Editing a nanobody against a Micromonosporaceae zinc-finger protein

The target is a transcription factor zinc-finger domain-containing protein from Micromonosporaceae, and the sequence used here may be one domain of it.

Target sequence: MNDSEKFACTSCGQDWQTWYRVRGGGRLFLLCPECDAVWLPGDDRTGPPKHHLGALFGPQPKFFNAWALIEECPAPPAD

Starting nanobody (VHH): QVQLQESGGGLVQAGGSLRLSCAASGSSLSGNDVGWYRQAPGKEREFVAGISKDDDTDYADSVKGRFTISRDNDTVYLQMNSLKPEDTAVYYCAAAIGKRRRRRYDSFYWGQGTQVTVSS

Modelled complex:
């Protein structure tokens, strides 16, 4: 399945679910850049998000957020 | 264009100390939030310590009491004391740059990393 098909954020409706990963070759996930909703591998991306970026990596520093740890990336290969 | 450069890495025995430095070329870090991150082989990159543009500081629990972040004008330092083999990693400096309307993203510049190796 190719990734040219876009899915809207089911939480806020203001942006798309876009692929991100932890920098340095880390784990992949879908994220809405507007509201920070997260879908992990195996989550139903047509349903409500079960995760939020701010809680994904444990306690975050006061003035840096998890956005420093992640980068937008190409969709993974289908399957 | 802002480029960050880390220095001060190396090989040290457990219990030893190292001081890392982070400087920007062509710009000053005095107006920026700056942080240190690290990535060990086979692990994800993680936060170590940060200093705000107002010199407020924060630390990961694993380094509290052993590491100190500080700023001297345009240079940010990480003093690492009581080093343990578990501190072995590539250490990266990052600076928070720019603003985004509606806060969808933060922009960051990153250094190339400096290796710290703590032998037992």
């Amino acid at each position: 399945m190719n990734d040219s098909e876009k899915f809207a954020c089911t939480s806020c409706g203001q942006d798309w679910q876009t692929w991100y990963r932890v920098r340095g070759g880390g784990r992949l996930f879908l994220l809405c850049p507007e509201c920070d909703a997260v879908w992990l591998p195996g989550d139903d991306r047509t349903g409500p998000p079960k995760h939020h970026l701010g809680a994904l990596f444990g306690p975050q520093p006061k003035f840096f957020n998890a956005w420093a740890l992640i980068e937008e990336c190409p969709a993974p290969p289908a399957d | 264009q802002v480029q960050l450069q880390e220095s001060g890495g190396g090989l040290v025995q457990a219990g030893g100390s190292l001081r890392l430095s982070c400087a920007a070329s062509g710009s000053s870090l005095s107006g920026n939030d700056v942080g240190w991150y690290r990535q060990a082989p086979g692990k994800e990159r993680e936060f170590v310590a940060g200093i705000s543009k107002d010199d407020d500081t924060d630390y990961a629990d694993s380094v509290k009491g052993r590491f100190t972040i500080s700023r001297d004008n345009d240079t940010v330092y990480l003093q690492m004391n009581s080093l343990k083999p578990e501190d072995t990693a590539v250490y990266y400096c990052a600076a928070a740059i720019g603003k985004r309307r509606r806060r969808r993203y933060d922009s960051f510049y990153w250094g190339q990393g400096t290796q710290v190796t703590v032998s037992s």

Numbering runs sequentially along each chain, not by an antibody scheme. The site on the target includes a loop from Q60 to N65, helical residues W67, A68 and L69, a stretch from Y20 to R27, and a patch around P33 and E34. All structures and binding outcomes here are computed, and none has been measured. Every edit is to the binder, and each variant is built on and compared with the best design so far, the incumbent.

What happens with I51A/S52V/R104Y/F108L, spread over CDR2 and CDR3? The set is predicted to be harmless, and the starting design remains the incumbent. V52 rests on target F63 as serine did, while A51 gives up a faint touch there. Y104 loses arginine's salt bridge to target D15 and its packing on P33. Of target F64, W67 and A68, the smaller L108 reaches only A68. New contacts, binder D56 on target F63 and binder R103 on target W67, may compensate.

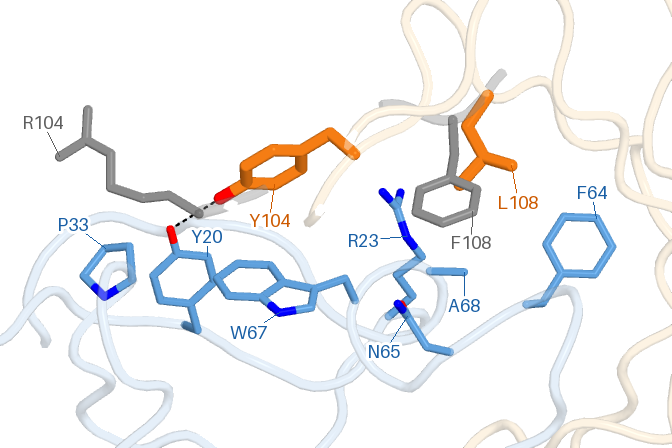
F108L and R104Y near target P33, F64, W67 and A68, with old side chains gray, new ones orange and target residues blue. In every panel, a dashed line is a polar contact in that particular model; the text goes by what most predictions agree on, which may be fewer bonds.

How does D33Q/D56N/D58L/R102F fare? It is predicted to diminish binding severely, and no reliable pose emerges. In the incumbent, binder D33 lies against target F63 and F64, and binder D58 lines target P61, K62 and F63 while hydrogen-bonding to the K62 backbone. Binder D56 and R102 only graze the target. Leucine cannot make that hydrogen bond, but with four charges removed together, no single cause can be assigned.

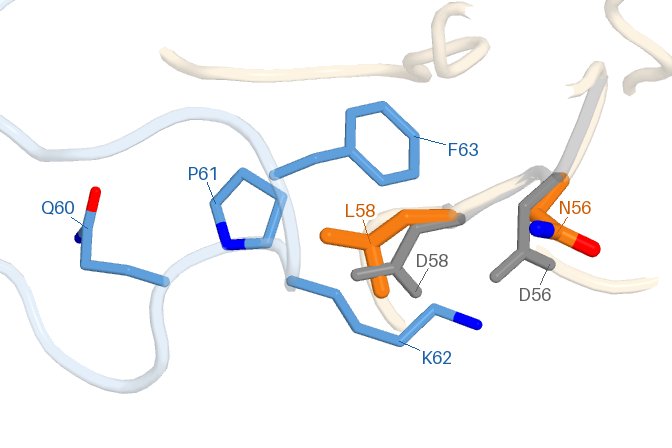
D58L and D56N, overlaid on the earlier pose, beside target P61, K62 and F63.

What does D33E do in CDR1? This edit is predicted to be helpful, and the variant becomes the incumbent. Glutamate keeps the charge and adds a methylene. Aspartate sat against target F63 and F64, whereas E33 only brushes F63 and N65. Binder D56 settles onto target F63, but binder D58 and F108 lose their packing on target K62 and F64, respectively. The contacts do not explain the gain.

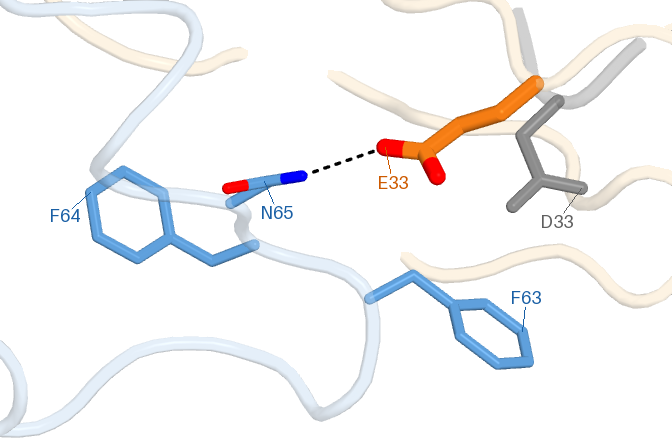
D33E beside target F63, F64 and N65.

What comes of R103L/R104M/Y105V/F108K in CDR3? The prediction is diminished binding, so the incumbent stands. L103 loses arginine's salt bridges to target D15 and E34, and K108 abandons the target surface of N65, W67 and A68 that phenylalanine covered. The pose shifts: M104 and V105 make backbone hydrogen bonds to target R23, while framework Q39 and E44 lose their bonds to the backbone of target G24 and R27. Binder R45 also ends up near the like-charged target R23. The new contacts apparently do not repay these losses.

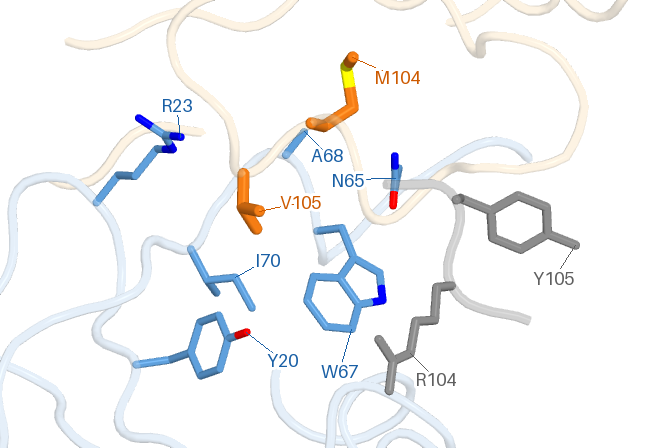
Y105V and R104M near target R23, W67, A68 and I70, with the old binder overlaid on the new pose.

And T57I, in CDR2? It is predicted to be harmful and is not kept. Either side chain only skims target F63, so the extra hydrophobic surface finds little to cover. Neighboring binder D56 comes off target F63, while framework Y37 gains target A68. Replacing threonine's hydroxyl may disturb how CDR2 sits, though the contacts give little evidence.

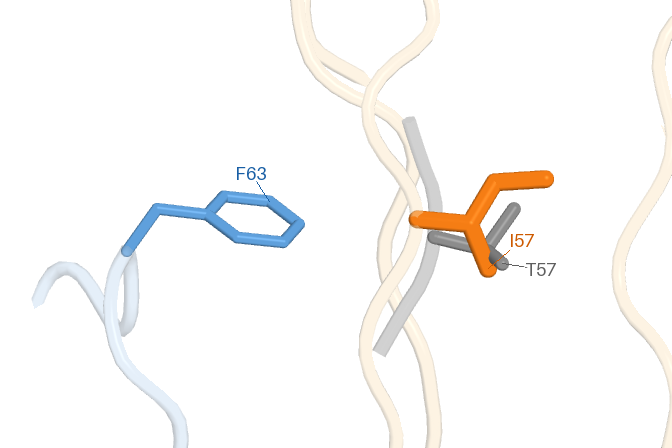
T57I beside target F63.

What is the effect of S52F/R104G? The pair is predicted to be very harmful, leaving no dependable pose. Binder S52 had fitted against target F63, and binder R104 against target P33. A phenyl ring may crowd the first spot, while glycine removes the side chain from the second and makes CDR3 more flexible. Either could be responsible.

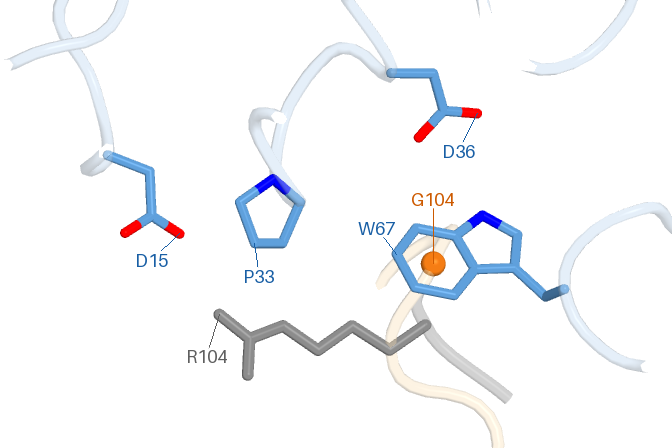
R104G near target D15, P33, D36 and W67.

How does the design respond to R103N/F108Y? Together these CDR3 edits are predicted to boost binding, and both carry forward. Y108 keeps phenylalanine's packing on target N65, W67 and A68 and adds a hydrogen bond to N65, the kind of contact its hydroxyl allows. N103 gives up the salt bridges to target D15 and E34 and sits lightly by N65 and W67. Binder D58 regains target K62. The new hydrogen bond is a plausible benefit, but neither edit is tested alone.

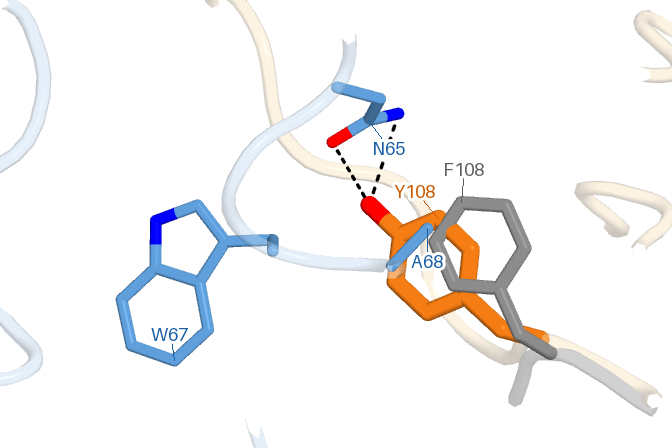
F108Y beside target N65, W67 and A68.

Where does D56R/Y59F/R104E/Y108W lead? Predicted binding falls sharply, and the incumbent stays. In CDR2, R56 still lies on target F63 and F59 still grazes target P61. CDR3 changes more. Binder R104, which in the incumbent rests on target W67, becomes a glutamate with no lasting contact. W108 loses both that tryptophan and the hydrogen bond to target N65. Letting go of W67 from both positions may account for much of the drop.

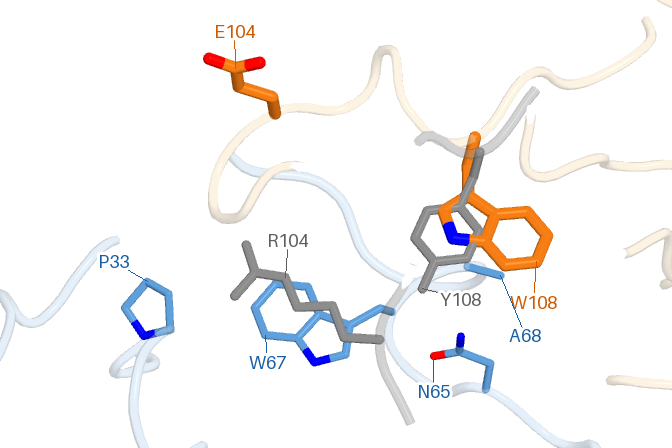
Y108W and R104E near target P33, N65, W67 and A68.

What about D55G/Y105E? This variant is predicted to be harmful and is set aside. CDR2 position 55 makes no stable contact before or after. In CDR3, Y105 only brushed target N65, whereas E105 hydrogen-bonds to target Y20, packs against Y20 and E71, and bonds through its backbone to R23. However, it brings its negative charge close to target E72, and framework W110 loses a hydrogen bond to the backbone of target A68. Those costs, or glycine's flexibility, may outweigh the additions.

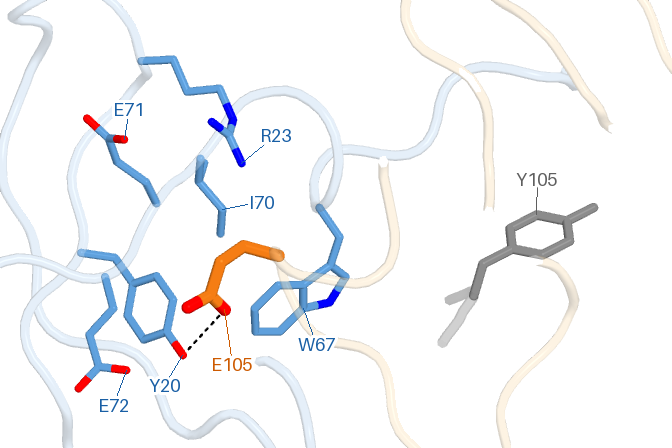
Y105E near target Y20, R23, E71 and E72, with the old binder overlaid on the new pose.

What does R104I do by itself? It is predicted to diminish binding greatly, so arginine stays. R104 lay against target W67, but isoleucine merely grazes target N65, and binder Y108 loses its packing on N65 too. Arginine's long side chain and flat, charged tip suit an aromatic face, and a short, branched one probably cannot substitute. The earlier tolerance of R104Y fits this reading, since tyrosine is also large and flat, and R104 was not then resting on W67.

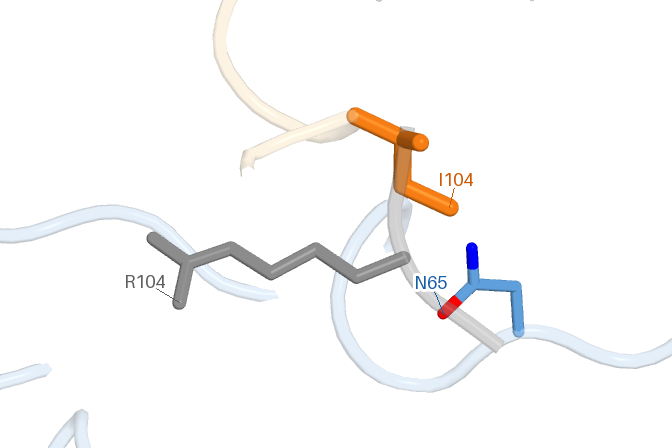
R104I near target N65, with the old binder overlaid on the new pose.

How does S52Y/R102N/R104N/Y105N turn out? The modelled effect is very harmful, with no trustworthy pose. Binder R102 and Y105 had only light contacts, with target E34 and C35 and with target N65, respectively. Binder S52 and R104 had firmer ones, on target F63 and W67. As with S52F/R104G, a large ring at 52 comes paired with a shorter residue at 104, so their effects cannot be separated.

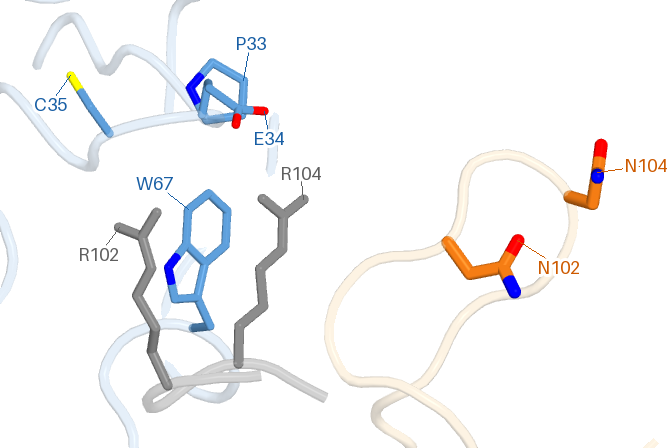
R104N and R102N, overlaid on the earlier pose, near target P33, E34, C35 and W67.

What follows from R104S/Y105D? A steep loss of binding is predicted, and neither edit is kept. D105 exchanges tyrosine's slight touch on target N65 for a salt bridge with target R23. S104, though, hardly reaches target W67, binder Y108 slips off target N65 and W67, and framework F47 leaves target F63. The salt bridge seems a poor trade for this aromatic packing.

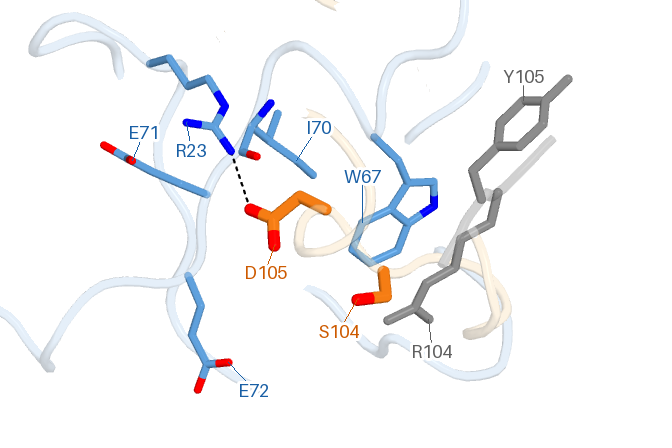
R104S and Y105D near target R23 and W67, with the old binder overlaid on the new pose.

How does T57L/N103E compare with the incumbent? It is predicted to be harmful and goes no further. L57 remains at the fringe of target F63, and E103 at the fringe of target N65 and W67, while framework F47 loses its packing on F63. The result echoes T57I, but the added charge at 103 could also contribute.

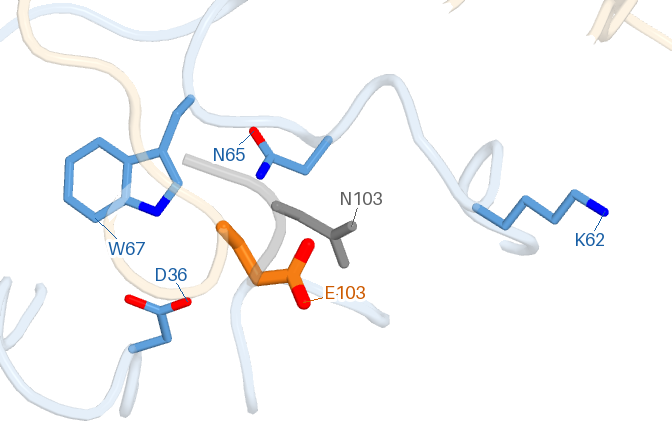
N103E near target D36, K62, N65 and W67.

What happens with K53S/D56E/D58Y/R101Y? The combination is predicted to boost binding and becomes the incumbent. In CDR2, Y58 covers target P61, K62 and F63 as aspartate did, without the hydrogen bond to the K62 backbone. S53 stays clear of the target, E56 leaves target F63, and Y101 in CDR3 just reaches target E34. Binder E33 gains packing on F63 as binder S52 loses it, and binder Y108 no longer packs against target N65. A broad ring should suit the proline and phenylalanine near position 58, but Y58 cannot be credited alone.

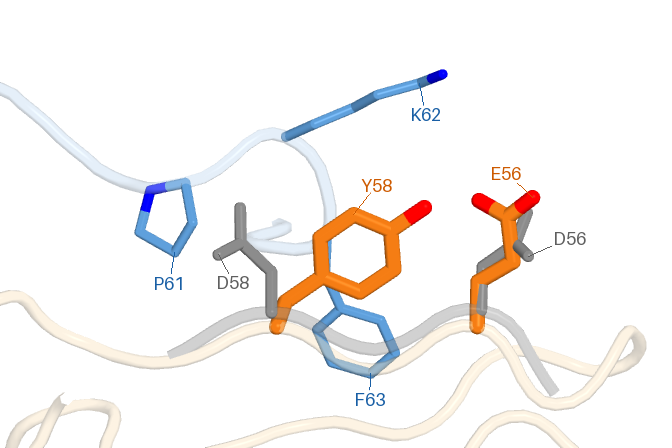
D58Y and D56E beside target P61, K62 and F63.

What does S52I change? It is predicted to be harmless, with no real gain, so serine stays. Isoleucine presses on target F63, which S52 now only skims. Binder E56 also gains F63, but binder E33 and F47 lose it, and binder Y58 trades target K62 for F64. Packing appears to be redistributed rather than improved.

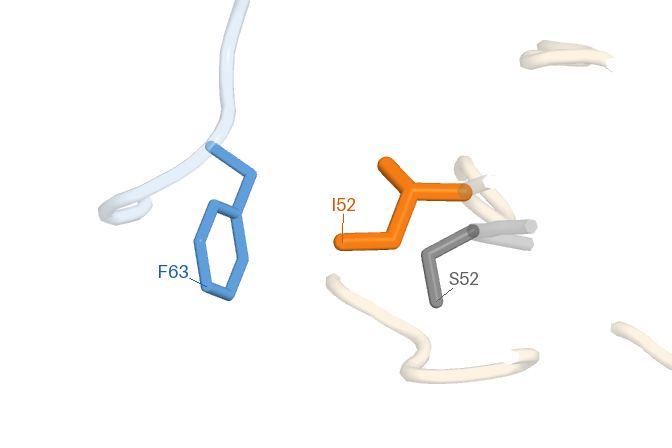
S52I beside target F63.

And S52I/D106T? Predicted binding is again essentially unchanged, as is the incumbent. I52 brings the same exchange of contacts around target F63. Neither aspartate nor threonine at CDR3 position 106 holds on to the target, suggesting that this charge matters little here.

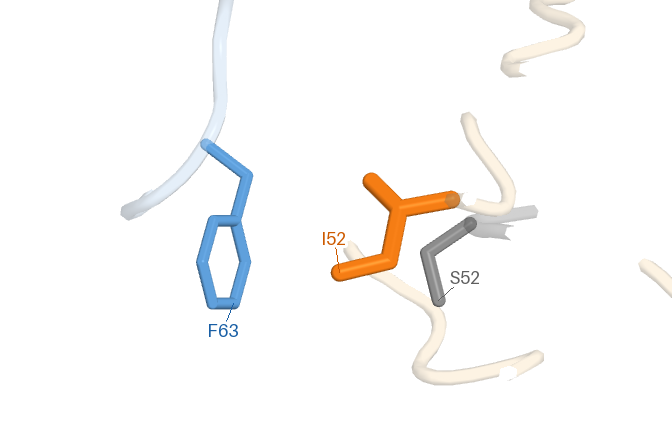
S52I, from the S52I/D106T variant, beside target F63.

What results from N32Y/S52I? The pair is predicted to diminish binding and is not adopted. I52 again lies on target F63, while CDR1 position 32 has no steady contact as either residue. Since S52I alone is neutral, N32Y is the likely cause. The contacts do not show why, though an effect on CDR1's shape is possible.

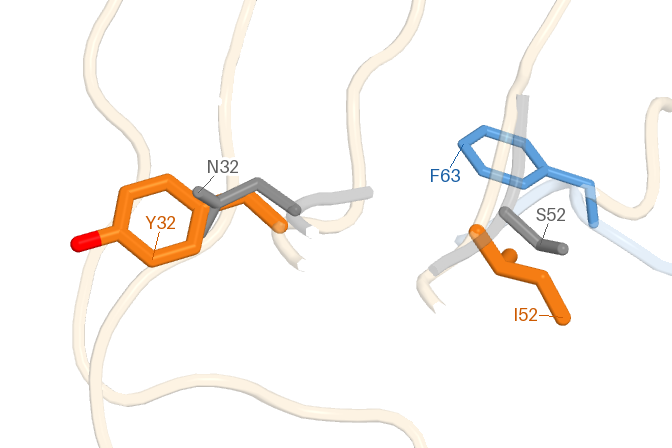
S52I and N32Y near target F63.

The best design overall carries D33E/K53S/D56E/D58Y/R101Y/R103N/F108Y. It is predicted to bind far better than the start, with moderate confidence in the modelled interface.

Final sequence: QVQLQESGGGLVQAGGSLRLSCAASGSSLSGNEVGWYRQAPGKEREFVAGISSDDETYYADSVKGRFTISRDNDTVYLQMNSLKPEDTAVYYCAAAIGKRYRNRYDSYYWGQGTQVTVSS

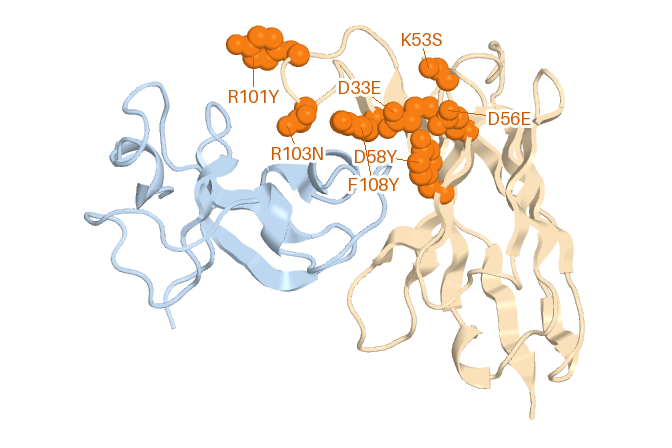
The final complex, with the target pale blue, the binder pale orange and side chains that differ from the start as orange spheres.

What does this target want from a binder? The predictions favor aromatic cover for its P61 to F64 loop, supplied by binder F47 and Y58, with glutamate at binder position 33 alongside target F63. At target W67 they favor binder R104, together with a tyrosine at 108 that also covers target A68 and hydrogen-bonds to target N65. Binder N103 adds a backbone hydrogen bond to N65, and binder R102 forms a salt bridge with target E34.

The unedited framework carries much of the remaining interface. Binder Y37, R45 and W110 gather on target L69, the latter two also meeting target R23. Binder Q39 bonds to the backbone of target G24, and the acidic binder E44 pairs with target R27.

The predictions argue against replacing binder R104 with a shorter residue, putting isoleucine or leucine in place of T57, or placing tyrosine at 32. Position 52 accepts serine, valine or isoleucine. Rings at 52, acids at 105, and lysine or tryptophan at 108 appear only in variants predicted to bind less well, though always alongside other edits. Above all, the predictions favor keeping the packing on target F63 and W67 over trading it for new polar contacts nearby.